The target was an AAA+ ATPase lid domain-containing protein from flowering plants (Mesangiospermae), possibly just one domain of it. The site was a mostly helical surface with adjoining loops, and the binder was an antibody Fv.

Target sequence: MEILKIHSAGTAKHGEIDYEAITKLSEGFNGADLRNVCTEAGMFAIRAERDYVIHEDFMKAVRMQNEAKKLESSAHYNADFGKD

Starting design: VH: QVQLVQSGGGLVQPGGSLRVSCAASGFNINSESIDWVRQAPGKGFEWVGRSEVVFGVVTTEYAASVRGRFTISRHTSEDLLYLELNTVKTEDTAVYFCARTRYSIFLGELGLSGLDIWGQGTMVTVSS VL: DIQMTQSPSSVSASVGDRVIITCRASQGISNRLAWYQQKPGRAPRLLIYDASSLQSGVPSRFSGRGSGTEFTLTINSLQPEDFATYYCQQLYDDASTFGGGTKVEIK

Here is the predicted structure of the unmutated complex.
């Protein structure tokens, strides 16, 4: 059993969280990206009518943040090359 | 009871290297985010970098002025965090502080809220 | 980087005076601003976080206000121990920046 003190302003955790998986999927994230993952994981929990986050909430949030970063990269690249 | 205790530092020649350490008393530094901030003699503060721990995931960020020359490393078995200064310049002369980073939720967003515990400071002097 | 312009750079005041210190950000920073007190040869002490929240152990004569780009620190009824230099810090982006400081001196 793991007792987590989420230093990110008291985000409560329930159940076991696979930090190794989160770390691997978060490769290349900066602090702001991780703070956004915590925000998004909390929103998934709220939509599920929970006052705690579970591993799946974090996994969904990490995947969503990865997609957002891909879209950001694409937009920047397209802007640079799309100018005529 | 809770405090950050620093050691290391001192005199170093331009181009040289040295290390400053940061240790916690009364809490576990391995689960806490730590900023490094410096203050040149008689001057204000400059942020140097952050070793951030968010929900067990560790990231590191550096100020542009030190990126590529300084390294923040965590030595979890020793409960220590180091700032390694490499290829130092005279403008790196300062008192270096480590400080604990706090968070809060505002308008539904998790963000940084302040540095609530500061180490006592470590003087680094870069001089020929 | 977000520039933090702090004013005044110094103020001469007497015990009992009300002192107001201002920080202005070069862009909106939400409420992500902290205030610190520093005495010579000492580490800074956090006074205010999240623009207006009083840190535990800080006297209630200190207060913070503001959001977005304009922020103030107020010391109501200055005490002898309040003569120090005060700094603001934005924590909105990762590359945090500090104001230039305000030295509060005895008149």
């Amino acid at each position: 059993m793991e007792i987590l003190k989420i230093h990110s302003a008291g985000t409560a955790k329930h159940g076991e969280i696979d930090y190794e998986a989160i770390t691997k999927l978060s490769e290349g994230f900066n602090g702001a990206d991780l703070r956004n993952v915590c925000t998004e994981a909390g929103m998934f929990a709220i939509r599920a009518e929970r006052d705690y986050v579970i591993h799946e909430d974090f996994m969904k949030a990490v995947r969503m943040q990865n997609e957002a970063k891909k879209l950001e990269s694409s937009a920047h690249y397209n802007a640079d090359f799309g100018k005529d | 009871q809770v405090q950050l205790v620093q050691s290391g530092g001192g005199l170093v020649q331009p181009g040289g290297s040295l290390r400053v350490s940061c240790a916690a008393s009364g809490f576990n530094i391995n689960s806490e985010s730590i900023d490094w901030v410096r203050q040149a003699p008689g001057k204000g503060f400059e942020w140097v970098g952050r070793s951030e721990v968010v929900f067990g995931v560790v990231t590191t960020e550096y100020a542009a002025s030190v990126r590529g020359r300084f390294t923040i490393s965590r030595h979890t078995s020793e409960d220590l965090l180091y700032l390694e200064l490499n290829t130092v310049k005279t403008e790196d002369t300062a008192v270096y502080f480590c400080a604990r980073t706090r968070y809060s939720i505002f308008l539904g967003e998790l963000g940084l809220s302040g540095l609530d515990i500061w180490g006592q400071g470590t003087m680094v002097t870069v001089s020929s | 980087d977000i520039q933090m312009t702090q004013s005044p750079s110094s103020v001469s005041a007497s015990v009992g005076d009300r002192v107001i210190i201002t920080c202005r950000a070069s862009q909106g920073i939400s409420n992500r601003l902290a205030w610190y007190q520093q005495k010579p040869g000492r580490a800074p002490r956090l006074l205010i976080y999240d623009a207006s929240s009083l840190q535990s152990g800080v006297p209630s004569r200190f207060s913070g206000r503001g959001s977005g780009t304009e922020f103030t620190l107020t010391i109501n009824s200055l005490q002898p121990e309040d003569f120090a230099t005060y700094y603001c810090q934005q924590l909105y982006d990762d590359a945090s920046t500090f104001g230039g400081g305000t030295k509060v001196e005895i008149k």

All structures and binding changes here were computed, not measured in the lab. Residues are numbered sequentially along each chain, not by an antibody scheme.

Trial 1 made heavy-chain p.Phe55Leu in CDR-H2. The starting design could not be placed reliably on the target, so Phe55 had no contacts to compare. The variant ranked far higher and was kept. Leu55 sat against target Ile22, Val37, Cys38 and Phe58, a hydrophobic patch that probably accommodated a branched aliphatic side chain more easily than a rigid ring.

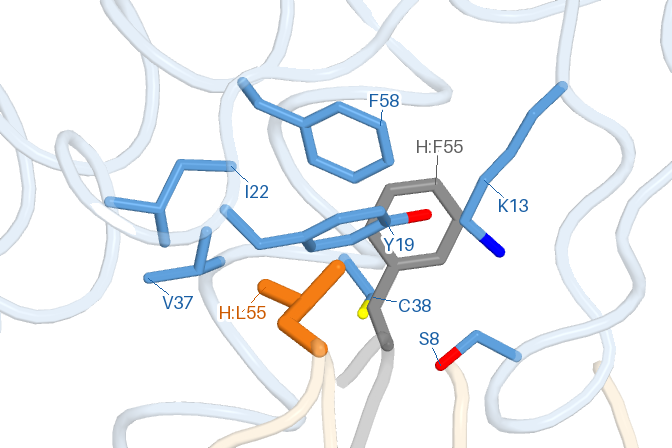
Heavy-chain p.Phe55Leu, with the old side chain gray, the new one orange, and target residues including Ile22, Val37, Cys38 and Phe58 blue. Throughout, dashed lines are the polar contacts of just the one model drawn; the description keeps to bonds found in a majority of the models.

Trial 2 tried heavy-chain p.Leu112Val in CDR-H3, where leucine rested against target Arg35. It ranked lower than the best design so far, and leucine stayed. Valine only grazed Arg35, suggesting that it was too short to cover the arginine's side chain.

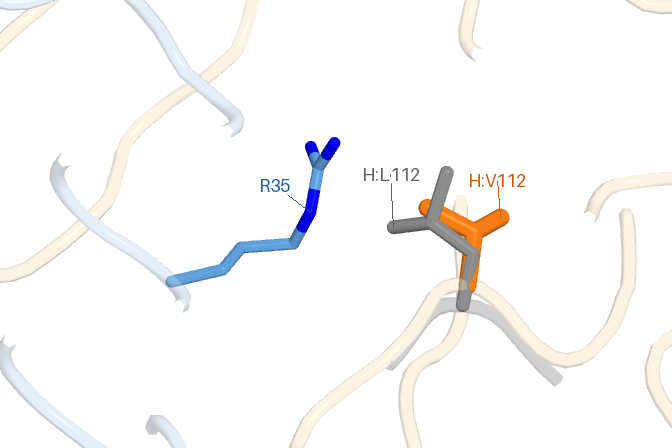
Heavy-chain p.Leu112Val beside target Arg35.

In trial 3, heavy-chain p.Glu52Met replaced a CDR-H2 glutamate that touched target Gly31 and formed a salt bridge with target Arg35. The variant was predicted to bind far worse and was dropped. No dependable pose emerged. Methionine has similar reach but no charge, so losing the salt bridge was the likely cause.

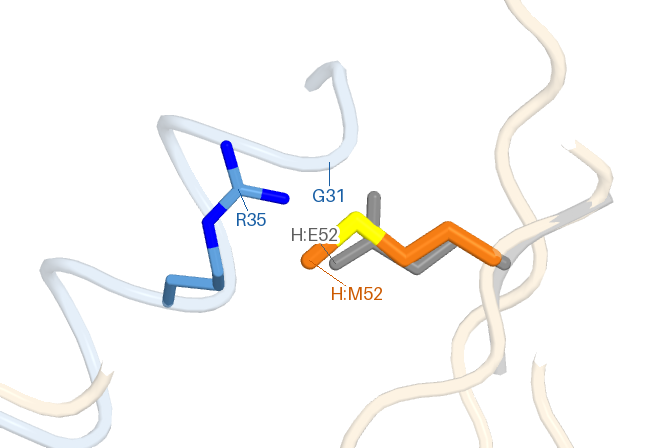
Heavy-chain p.Glu52Met, laid onto the earlier design's pose, with target Gly31 and Arg35.

Trial 4 introduced heavy-chain p.Leu110Pro in CDR-H3. Leu110 contacted target Ala9, Arg35 and Cys38, and its backbone hydrogen-bonded to target Thr39. The edit ranked far lower and was discarded. The binding geometry became uncertain. Proline restricts the backbone and lacks an amide hydrogen, so it may have disrupted the loop's shape or that bond.

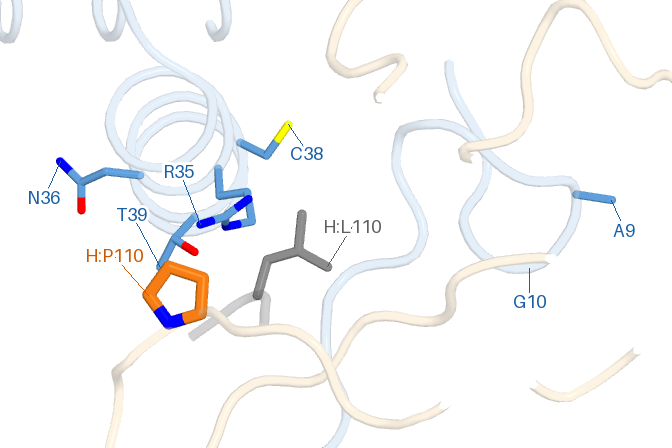
Heavy-chain p.Leu110Pro near target Ala9, Arg35, Cys38 and Thr39.

Trial 5 changed the same leucine, with the same contacts, through heavy-chain p.Leu110Tyr. This ranked better and was carried forward. Tyrosine retained the contacts with target Arg35 and Cys38 and the backbone bond to Thr39, while touching target His7 instead of Ala9. The ring plausibly covered more surface without disturbing the backbone.

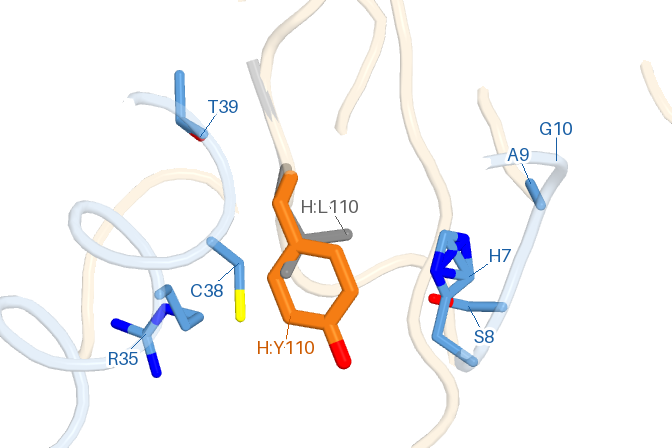
Heavy-chain p.Leu110Tyr near target His7, Arg35, Cys38 and Thr39.

Trial 6 tested heavy-chain p.Ile105Phe at a CDR-H3 residue that leaned on target His7. It ranked about level with the best design so far, so isoleucine remained. Phenylalanine only brushed target Cys38 and Thr39, which suggested that this position's contact with His7 mattered little.

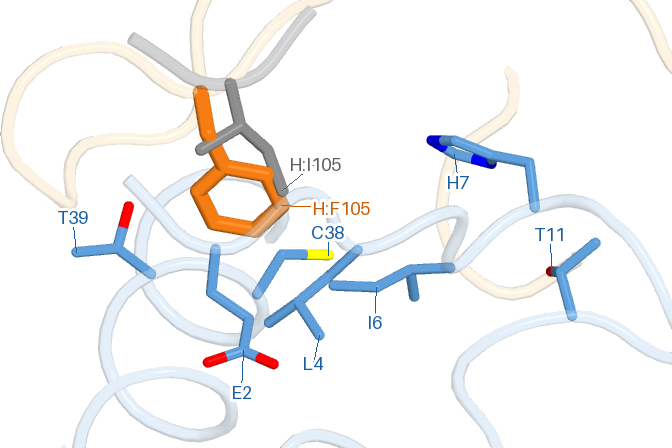
Heavy-chain p.Ile105Phe with target His7, Cys38 and Thr39.

Trial 7 made heavy-chain p.Leu55Tyr, replacing the leucine nestled against target Ile22, Val37, Cys38 and Phe58. It ranked far worse and was not kept. In a shifted pose, tyrosine contacted target Tyr19, Ile22, Leu34, Val37 and Cys38 and hydrogen-bonded to Ser26, while heavy-chain Tyr110 gained packing against target Ile6 and Thr39. The contact with target Phe58 was gone, however. The ring probably fitted the patch poorly, and the added contacts did not compensate.

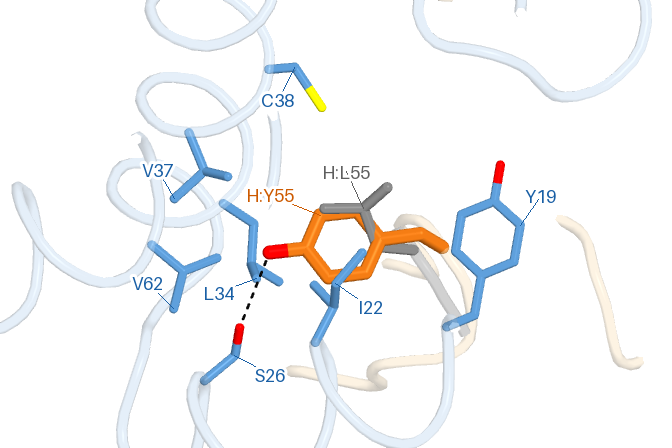
Heavy-chain p.Leu55Tyr among target Tyr19, Ile22, Ser26, Leu34, Val37 and Cys38.

In trial 8, heavy-chain p.Val57Ile altered a CDR-H2 valine lying against target Thr23 and Leu34. The variant was predicted to bind better and became the best design so far. Isoleucine had the same partners, so its extra carbon may simply have filled the space between them more snugly.

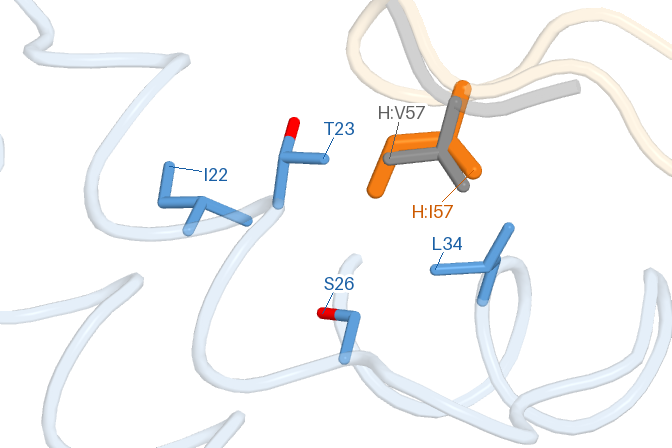
Heavy-chain p.Val57Ile beside target Thr23 and Leu34.

Trial 9 applied heavy-chain p.Tyr103Asp to a CDR-H3 tyrosine that lay against target Arg35. It ranked lower and was set aside. Aspartate made only glancing contact with target Lys5. Heavy-chain Thr59 replaced Glu52 in packing against target Gly31, and heavy-chain Tyr110 reached target Ile6. An acid might seem a natural partner for arginine, but no salt bridge appeared here, and the tyrosine's packing was probably missed.

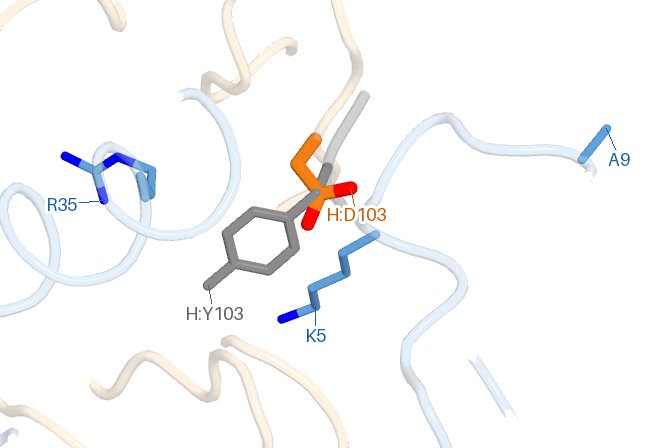
Heavy-chain p.Tyr103Asp with target Lys5, Ala9 and Arg35.

Trial 10 repeated heavy-chain p.Ile105Phe, now in the design carrying heavy-chain Ile57, where Ile105 touched target Ile6 and His7. The ranking was essentially unchanged, and the edit was not adopted. The pose moved and phenylalanine met only target Ile6, again pointing to a tolerant position.

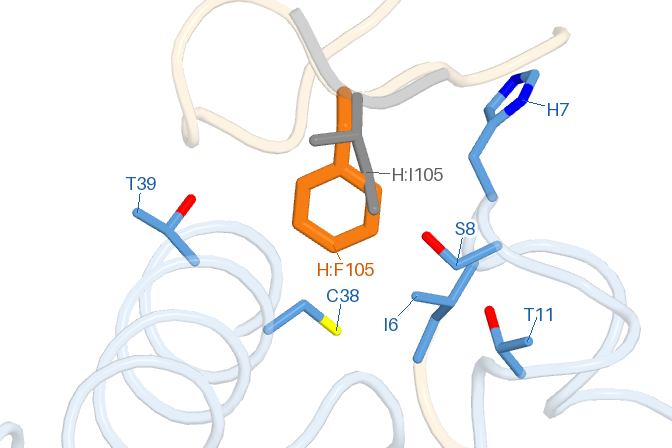
Heavy-chain p.Ile105Phe near target Ile6 and His7.

Trial 11, heavy-chain p.Tyr103Phe, removed the hydroxyl from the ring resting on target Arg35. The variant was predicted to bind worse, so tyrosine stayed. Phenylalanine still lay against Arg35, and heavy-chain Leu55 added a contact with target Tyr19. The contacts did not explain the drop, although the comparison implied a role for the hydroxyl.

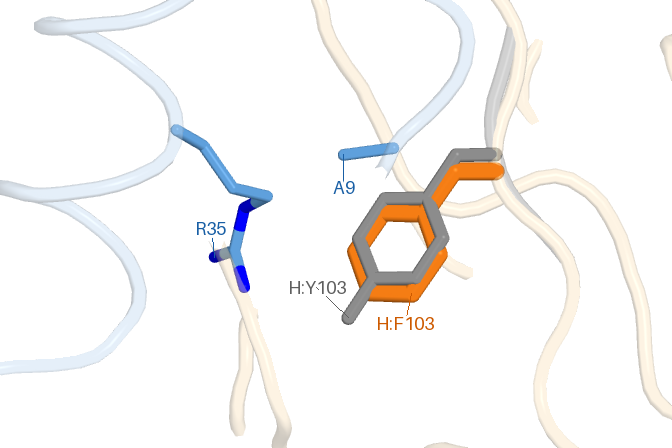
Heavy-chain p.Tyr103Phe beside target Ala9 and Arg35.

In trial 12, heavy-chain p.Ile105Gln put a polar side chain where isoleucine met target Ile6 and His7. It ranked about the same and was not retained. Glutamine kept the His7 contact. Heavy-chain Leu107 picked up target Gly42, Ile46 and Asp51, while heavy-chain Glu52 lost target Gly31. Hydrophobicity at position 105 appeared dispensable.

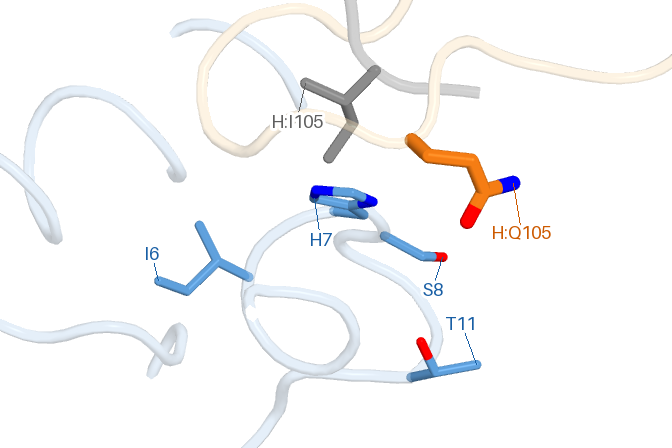
Heavy-chain p.Ile105Gln with target Ile6 and His7.

Trial 13 made heavy-chain p.Thr59Pro in CDR-H2. Threonine touched target Asn30 and hydrogen-bonded to the backbone of target Gly31. The edit ranked worse and was dropped. Proline contacted target Asn30, Gly31 and Leu34 but made no hydrogen bond, and heavy-chain Glu52 lost its contact with Gly31. The wider packing apparently could not replace the bond, though backbone strain may also have contributed.

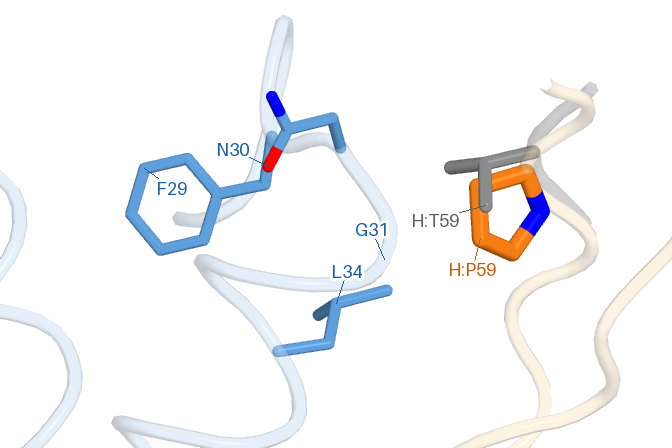
Heavy-chain p.Thr59Pro near target Asn30, Gly31 and Leu34.

Trial 14 tried heavy-chain p.Tyr103Val, swapping the ring against target Arg35 for a small branched group. It ranked lower and was discarded. The pose shifted, valine had no consistent target contact, and heavy-chain Thr59 gained packing against target Gly31. Valine presumably lacked the reach, as well as the hydroxyl, that tyrosine supplied.

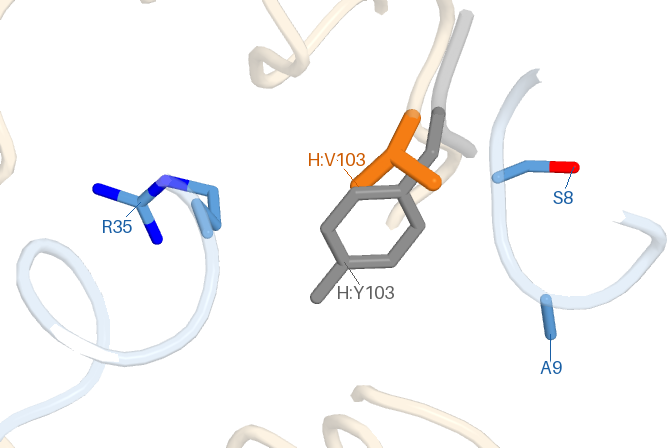
Heavy-chain p.Tyr103Val with target Ser8, Ala9 and Arg35.

Trial 15 introduced heavy-chain p.Leu55Ser where leucine now contacted target Val37, Cys38 and Phe58. Predicted binding was far worse, and leucine remained. The variant could not be positioned with confidence, probably because a small polar side chain left the hydrophobic patch unfilled.

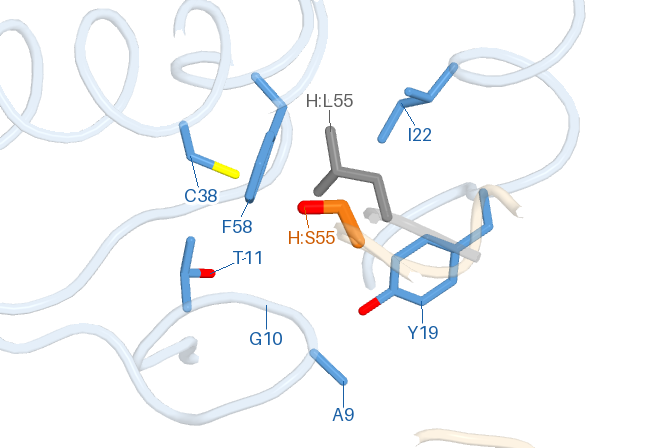
Heavy-chain p.Leu55Ser with target Tyr19, Ile22, Cys38 and Phe58.

Trial 16, heavy-chain p.Leu55Val, shortened the same leucine on the same patch while keeping it aliphatic. It ranked far lower and was not kept. Valine touched target Tyr19 and Phe58 but not Val37 or Cys38. Heavy-chain Ile57 gained target Ile22, and heavy-chain Glu52 lost target Gly31. Hydrophobicity alone seemed insufficient without leucine's length and shape.

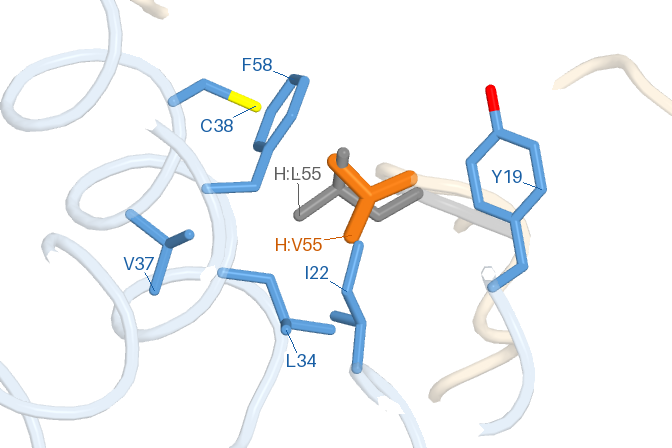
Heavy-chain p.Leu55Val among target Tyr19, Val37, Cys38 and Phe58.

The overall best was the design from trial 8, carrying heavy-chain p.Phe55Leu/p.Val57Ile/p.Leu110Tyr with the light chain unchanged. It ranked far better than the start, although its predicted interface was only moderately confident.

Final design: VH: QVQLVQSGGGLVQPGGSLRVSCAASGFNINSESIDWVRQAPGKGFEWVGRSEVVLGIVTTEYAASVRGRFTISRHTSEDLLYLELNTVKTEDTAVYFCARTRYSIFLGEYGLSGLDIWGQGTMVTVSS VL: DIQMTQSPSSVSASVGDRVIITCRASQGISNRLAWYQQKPGRAPRLLIYDASSLQSGVPSRFSGRGSGTEFTLTINSLQPEDFATYYCQQLYDDASTFGGGTKVEIK

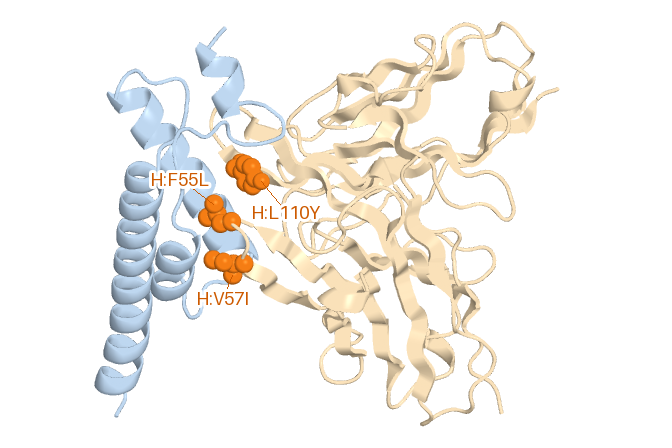
The whole final complex, with the target pale blue, the binder pale orange and the side chains that differ from the start as orange spheres.

The predictions favored a binder that fitted the target's hydrophobic patch and surrounded target Arg35. On the patch, they preferred leucine at heavy-chain 55 against target Val37, Cys38 and Phe58, and isoleucine at heavy-chain 57 against target Thr23 and Leu34. Heavy-chain Val54 also touched that target leucine, but was never varied.

Around target Arg35, the preferred arrangement combined a salt bridge from heavy-chain Glu52 with packing from heavy-chain Tyr103, Tyr110 and Leu112. Light-chain Asp94 in CDR-L3 also formed a salt bridge there, while heavy-chain Arg50 placed a like charge nearby; neither was tested. Hydrogen bonds joined heavy-chain Thr59 to the target Gly31 backbone, and the heavy-chain Tyr110 backbone to target Thr39.

On the heavy chain, the predictions argued against aromatic or smaller residues at 55, losing the acid at 52, proline at 59 or 110, shortening Leu112, and every replacement tried for Tyr103. Position 105 accepted aromatic and polar side chains without clear gain or loss. Extra contacts alone were a poor guide, since several variants gained them and still ranked lower.